Q: How does an antibody grip a surface where arginines and histidines sit among exposed aromatic and aliphatic side chains? That is the problem posed by this excisionase family DNA binding protein from Actinomycetes.

Target: MSDDIERLLTISDLSTMLGVPVDTLYGWRHRGEGPQGYRIGRHVRYRRAAVETWLAGRLDVRGG

Starting Fv: VH: QVQLVQSGAEVKKTGSSVKVSCKASGYNFNHHDVHWVRQAPGQALEWMGHFDLYKNKTKYNDKFKGRVTLTVDRSMSTAYMELSSLRSEDTAMYYCKTDWDDLEYWGQGTMVTVSS VL: DIVMTQSPDSLAVSLGERATINCKSSQSLLESIFKINLLTWYQQKPGQPPKLLIYWASTRASGVPDRFSGSGSGTDFTLTISSLQAEDVAVYYCQNEYSILLTFGQGTKVEIK

Predicted starting complex, target first:
């Protein structure tokens, strides 16, 4: 079992990675959009792999 | 800049109801939960419930079952806590709070005094 | 309901000395997916709302001095102030965040001896 606690991303980390304001990320969560996260008590955390998978699914296609 | 401003102190008789307001500013109200916590004079903190603005759902402490109602007005960025069938032991400071990540913001508190 | 019990109820400690506060929960606070203890510590000074100190049993909140540390797992938790300062005089509460029903310990008052 991998140790994911130390590698879990905060919403602030996600903001830095994606270049998207924190409030926009919370807006995505409100609408059911963006990468899948977890609520751990009051905190929201993301697995890096889930963020990368989400990004991969958003590749800009030719003409699109 | 984040601020939670609560309505003023209340003096109520037993058997009546009180409704405390909590107006939020400085952040997007719709993105974060609002919790209600009370503290009787000289006593420990007691969680009353929360309104989950993300899921649009409430959860209540069963100690207050049927007496607490939490609502929100999204257009006014305001949360409300109504406590009915008041008893003298409901005399307490009532706080609203919001939190996300390791950030936490509390209202100034609303003293509710219940007398017969 | 998860009952949170703190000890001692009050503690007098000389400036610069170690203060130790214990918190026991009636059920394990260890969530099974990430193996995180959902236990939070608060500091409350007179006339003020509580201030978040430690979350997940051992993680300091932003801006909390290094002299505050949390430890423990499952049902037994400890808040330690390694070198008590005058500004640390307060009541300290542990809080369960494991269940949807959030519950607090009764508080531990820390004073200067």

A: It has to accommodate charge while covering nonpolar patches. Initially, VH meets the target helix bearing Asp23, Tyr26 and His30, VL covers target Ile40, and both chains approach target Arg42, His43 and Arg45. Numbering is sequential along each chain. All structures, and all verdicts on binding, are computed rather than measured.

Q: What does VL Phe34Tyr/Trp56Arg do?

A: It ranks worse than the start, with no reliable pose. VL Phe34 in CDR-L1 lies against target Leu8, Tyr38, Ile40 and Arg47, and VL Trp56 in CDR-L2 against Ile40, His43 and Arg45. Added polarity may suit this patch poorly, especially a positive charge near Arg45.

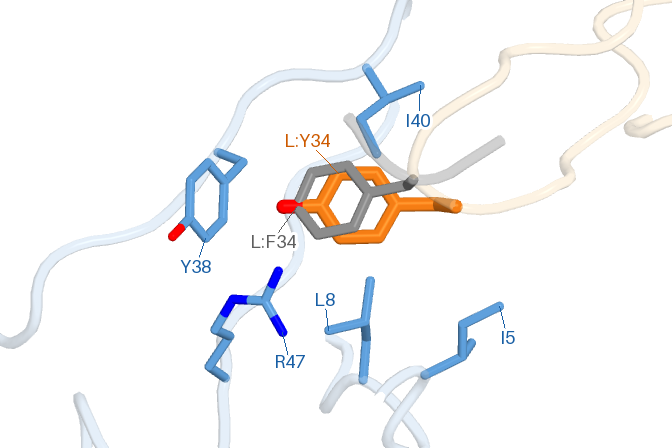
VL Phe34Tyr near target Leu8, Tyr38, Ile40 and Arg47, with the old side chain gray, the new orange and target residues blue. Each close-up shows one of several predicted models, with close polar atoms joined by dashes; only those that persist from model to model count as bonds in the text.

Q: And VH His32Met/Tyr54Leu with VL Tyr55Thr?

A: This variant underperforms in silico and has no dependable placement. It removes rings that rest on target Tyr26, His30 and His43, respectively, so lost flat packing is a plausible cause.

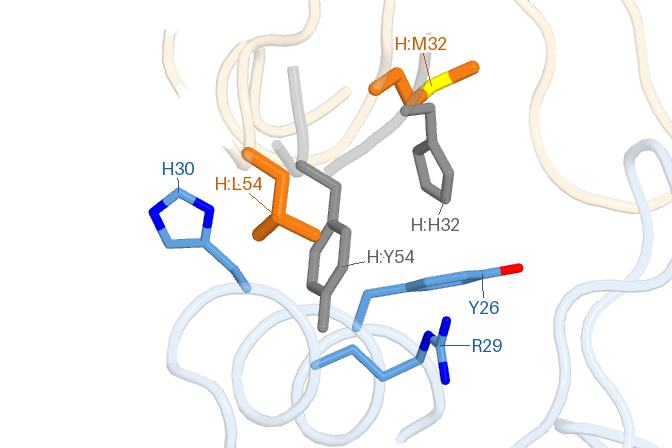
VH Tyr54Leu and His32Met beside target Tyr26, Arg29 and His30.

Q: What about VH Asp101Pro with VL Ile36Pro?

A: The pair ranks worse, again without a trustworthy pose. VH Asp101 in CDR-H3 pairs with target Arg45 and hydrogen-bonds to His43 through its backbone, while VL Ile36 touches Ile40. Proline lacks both charge and a backbone NH, and may distort either loop.

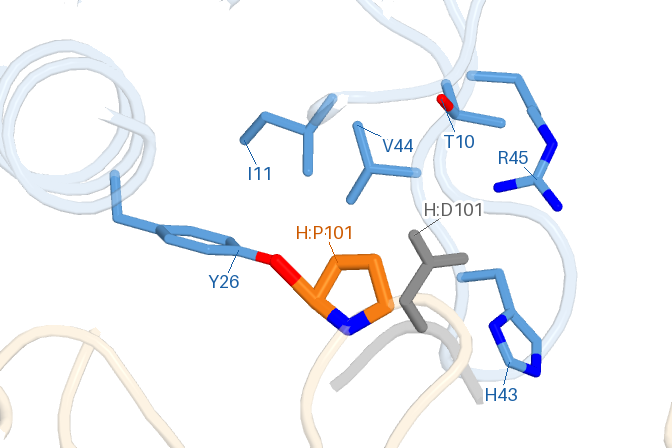
VH Asp101Pro near target His43 and Arg45.

Q: How does VH Leu53Phe/Trp100Arg fare?

A: It is a far better predicted binder and becomes the working design. VH Arg100 keeps the tryptophan's packing on target Tyr26 and adds a salt bridge to Asp23, which VH His31 releases. VH Asp99 gains a bridge to Arg42, and VL Tyr55 a hydrogen bond to Arg45, though VH Asp101 loses its bond to His43. VH residue 53 only grazes His30 either way, so the arginine is the likelier contributor, although it is not tested alone.

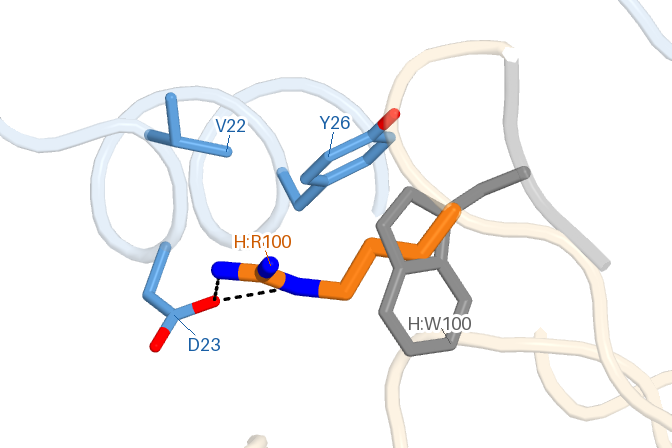
VH Trp100Arg beside target Val22, Asp23 and Tyr26.

Q: What follows from VH Asp102Tyr with VL Leu38Met?

A: The variant ranks far worse and cannot be placed confidently. In the working design, VH Asp102 hydrogen-bonds to target His43 and pairs with Arg45, while VL Leu38 covers Ile40 and Gly41. A bulky neutral ring cannot replace that charge pair, which may explain the drop.

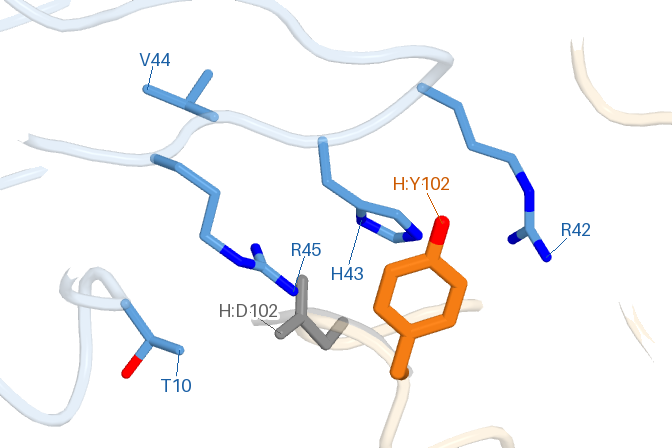
VH Asp102Tyr near target Arg42, His43 and Arg45.

Q: And VH Asn30Leu with VL Gln95Ile?

A: The ranking is about level, so neither swap is kept. VH residue 30 goes from brushing target His30 to bonding with it through the backbone, but VL Gln95 and Tyr42 lose their hydrogen bonds to Arg42. Gains and losses may cancel.

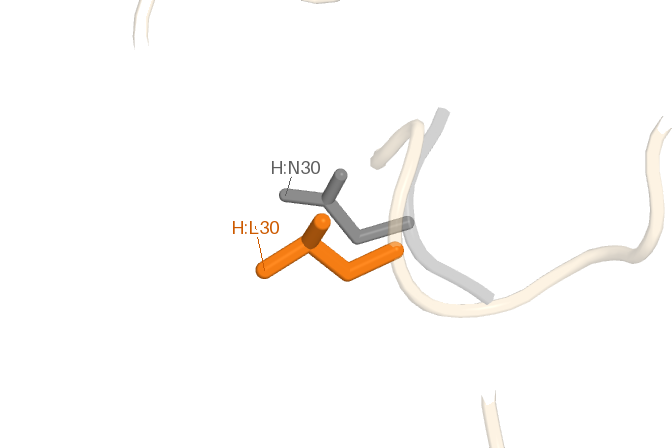
VH Asn30Leu, with no target residue close enough to draw.

Q: What about VH Glu104Tyr with VL Leu38Gln/Tyr55His?

A: It underperforms badly in silico, leaving the pose uncertain. The swaps remove an acid paired with target Arg42, a nonpolar cover for Ile40, and a framework tyrosine contacting His43 and Arg45. Any of these could matter.

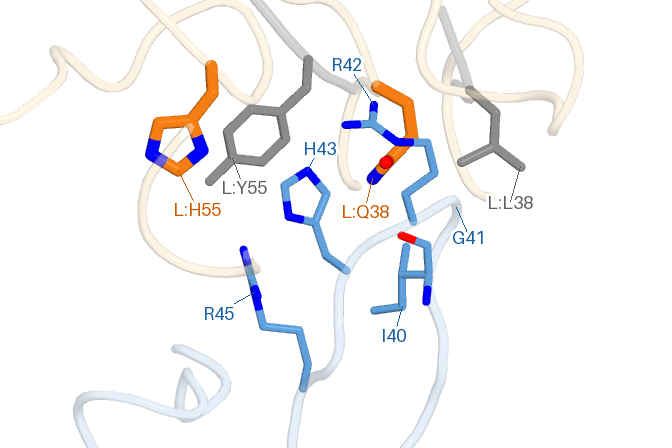
VL Leu38Gln and Tyr55His near target Ile40, His43 and Arg45.

Q: How does VL Leu38Thr/Glu97Trp compare?

A: It is a much poorer predicted binder. VL Thr38 retains target Ile40 but loses Gly41. In CDR-L3, Trp97 lies against Gly41 and Arg42 without the glutamate's salt bridge, and VL Tyr42 also releases Arg42. Packing seems a poor substitute for charge here.

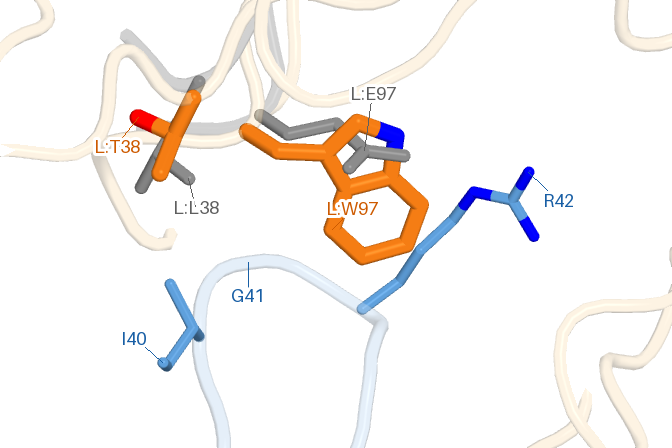
VL Glu97Trp and Leu38Thr beside target Ile40, Gly41 and Arg42.

Q: What happens with VH His31Tyr/Asp101Glu and VL Ile33Lys?

A: This outperforms the working design in silico, and all three swaps carry forward. VH Tyr31 keeps the histidine's contacts with target Tyr26, Gly27 and His30. The longer VH Glu101 trades hydrogen bonds to Ser12 for packing on Ile11 and Val22, keeping its backbone bond to Tyr26. VL Lys33 reaches Tyr38, where isoleucine had no stable contact. Broader packing may be the shared benefit.

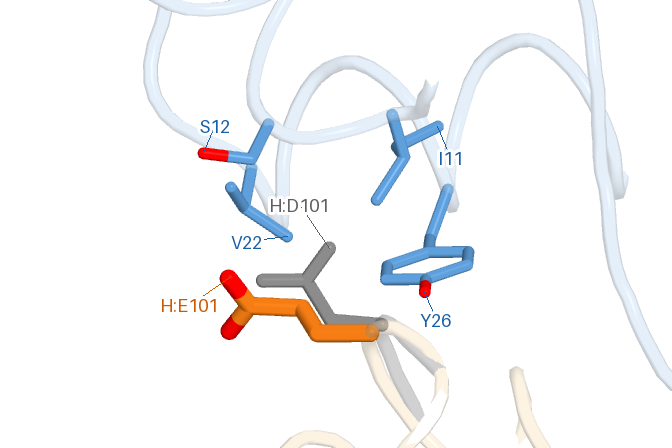
VH Asp101Glu among target Ile11, Ser12, Val22 and Tyr26.

Q: And VH Asp33Gly with VL Phe34Trp?

A: Together they rank far worse. VL Trp34 touches the same target residues as phenylalanine, but VH Gly33 gives up a salt bridge to Arg39. VH Arg100 also loses Asp23, and Glu101 shifts off Ile11 and Val22, suggesting a disturbance beyond the swapped positions.

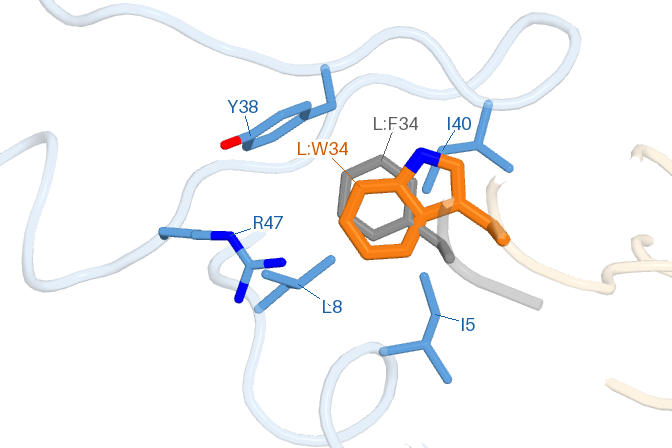
VL Phe34Trp near target Leu8, Tyr38 and Ile40.

Q: What does VH Tyr54Lys with VL Glu97Lys do?

A: Predicted binding is far poorer. VH Lys54 abandons target His30 and merely skims Arg29, while VL Lys97 replaces a salt bridge to Arg42 with a glancing contact. Both put positive charge near arginines, so repulsion is likely.

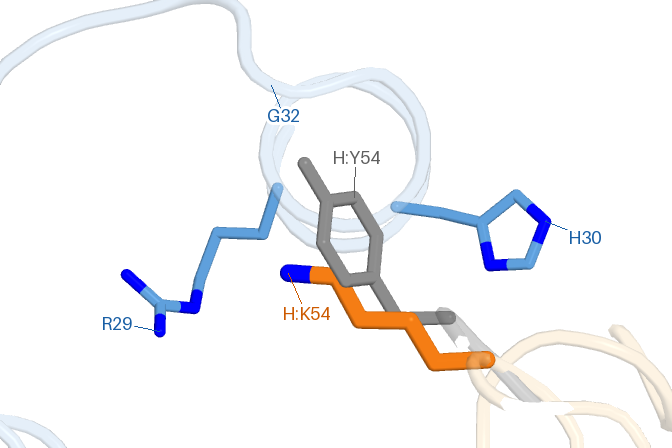
VH Tyr54Lys near target Arg29, His30 and Gly32.

Q: What about VH Asn28Ile/Asn30Ile?

A: It ranks better and takes over as the working design. Both CDR-H1 asparagines hardly reach the target. Now VH Ile28 rests on Asp23, and Ile30 packs against His30 with a backbone hydrogen bond, while VL Phe34 regains Arg47. The branched side chains probably fit the helix more snugly.

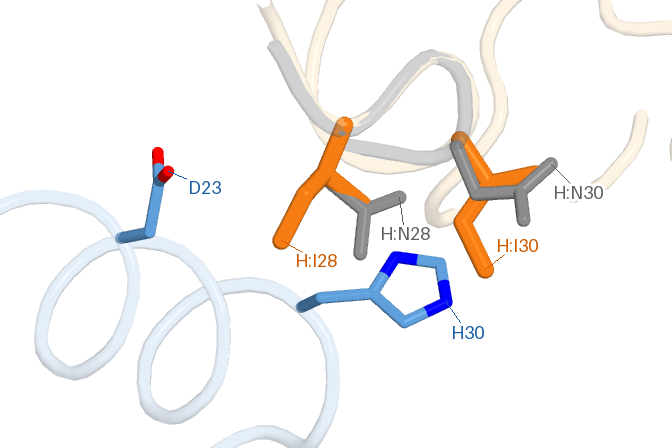
VH Asn30Ile and Asn28Ile beside target Asp23 and His30.

Q: And VH Leu103Asp with VL Ile100Glu?

A: The variant is a poorer predicted binder. Neither CDR3 position holds the target before or after, so direct contacts do not explain it. VH Asp52 gains target Arg39, but VH Tyr54 loses His30 and VL Gln95 loses Arg42, perhaps because the new charges unsettle the loops.

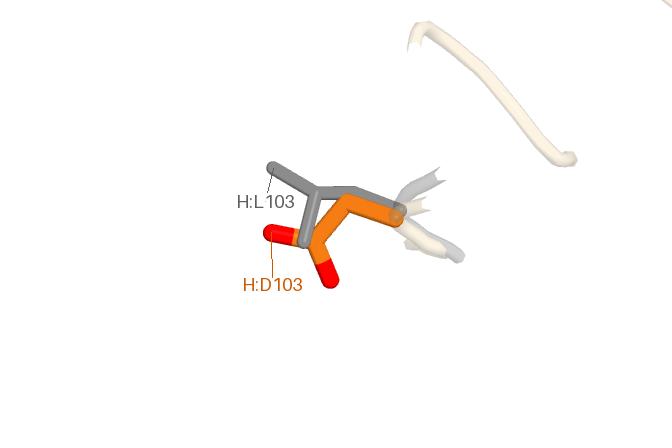
VH Leu103Asp, with no target residue within drawing range.

Q: How does VH Asp102Tyr fare alongside VL Gln95Glu?

A: It ranks far worse. VH Tyr102 scarcely meets target His43 and loses the bridge to Arg45. New salt bridges, from VL Glu95 to Arg42 and VH Glu101 to Arg45, do not make up for it. Both variants containing Tyr102 fall steeply, which points to the aspartate's importance without isolating it.

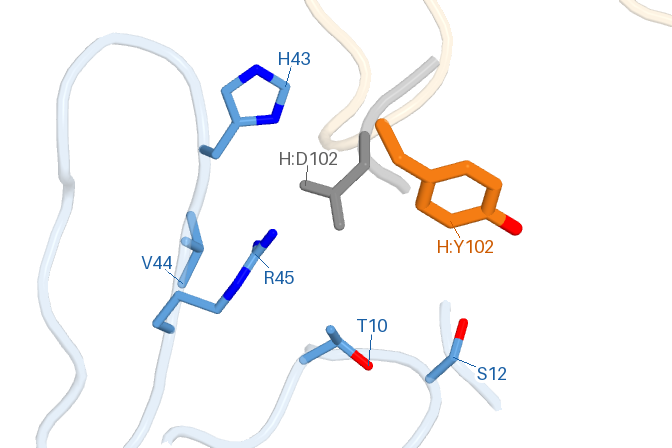
VH Asp102Tyr near target His43, Val44 and Arg45.

Q: What about VH Phe53Asp/Arg100Ala with VL Thr40Phe?

A: This underperforms by a wide margin in silico. VH Ala100 reaches neither target Asp23 nor Tyr26, and Asp53 makes no lasting contact. VL Phe40 adds packing on Arg42 and His43, but may crowd its neighbors, since VH Asp102 and VL Tyr55 lose hydrogen bonds.

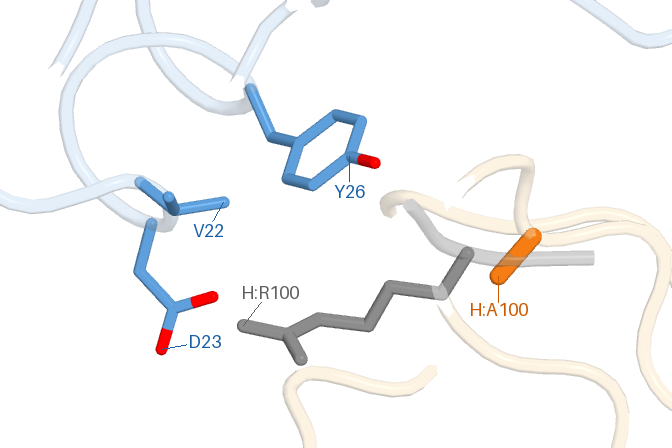
VH Arg100Ala near target Val22, Asp23 and Tyr26.

Q: And VH Tyr31Thr with VL Glu97Gln?

A: That ranks worse. The smaller VH Thr31 loses target Gly27. VL Gln97 offers Arg42 a hydrogen bond instead of a salt bridge, and VL Gln95 lets go of it. Reduced coverage and lost charge could both contribute.

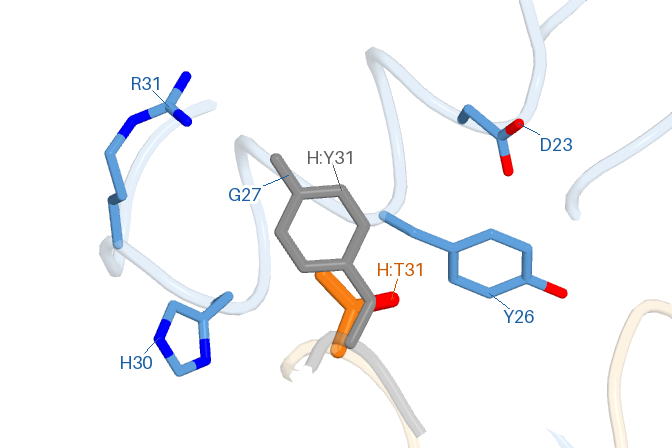
VH Tyr31Thr beside target Tyr26, Gly27 and His30.

Q: What does VH Val34Met/Asp99Ser with VL Thr59Ile do?

A: It roughly ties, and the working design stays. VH residue 34 and VL residue 59 have no steady hold on the target either way. VH Ser99 still touches Arg42 without the salt bridge, which may be dispensable while VH Glu104 and VL Glu97 remain.

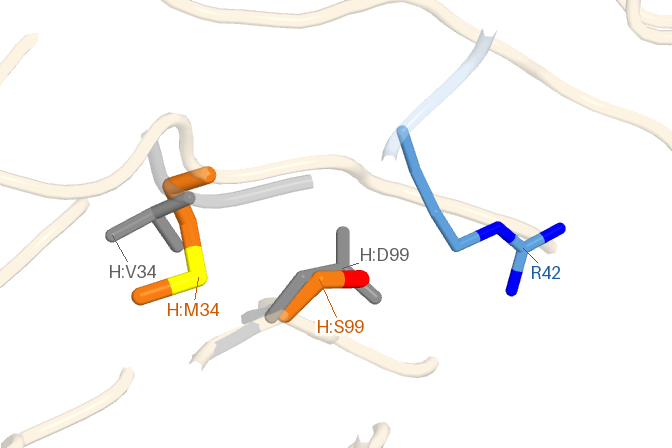
VH Asp99Ser and Val34Met, with target Arg42.

Q: Which design is best overall?

A: The one combining VH Asn28Ile/Asn30Ile/His31Tyr/Leu53Phe/Trp100Arg/Asp101Glu with VL Ile33Lys. It ranks far better than the start, with a confidently predicted interface.

Final Fv: VH: QVQLVQSGAEVKKTGSSVKVSCKASGYIFIYHDVHWVRQAPGQALEWMGHFDFYKNKTKYNDKFKGRVTLTVDRSMSTAYMELSSLRSEDTAMYYCKTDREDLEYWGQGTMVTVSS VL: DIVMTQSPDSLAVSLGERATINCKSSQSLLESKFKINLLTWYQQKPGQPPKLLIYWASTRASGVPDRFSGSGSGTDFTLTISSLQAEDVAVYYCQNEYSILLTFGQGTKVEIK

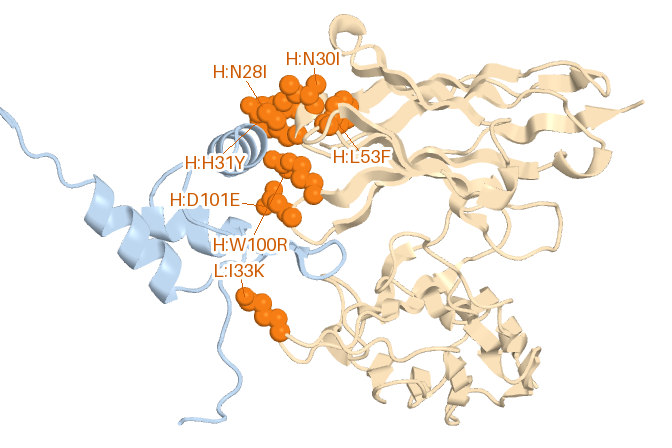
The final complex, with target pale blue, binder pale orange and side chains differing from the start as orange spheres.

Q: What does this target want from a binder?

A: The predictions favor acids facing its basic loop and strand: VL Glu97 and VH Glu104 at target Arg42, and VH Asp102 at His43 and Arg45. Along the helix, they favor VH Arg100 at Asp23, isoleucines at VH 28 and 30, rings at VH 31, 32 and 54, and VH Glu101 reaching Ile11 and Val22. Around target Ile40 and His43, they favor nonpolar or aromatic cover from VL Phe34, Ile36, Leu38, Tyr55 and Trp56.

They disfavor neutralizing or reversing those acids, adding positive charge at VH 54 or VL 56, putting prolines in the contacting loops, and charging VH Leu103 and VL Ile100. Because the swaps come in groups, each single-position preference remains an inference.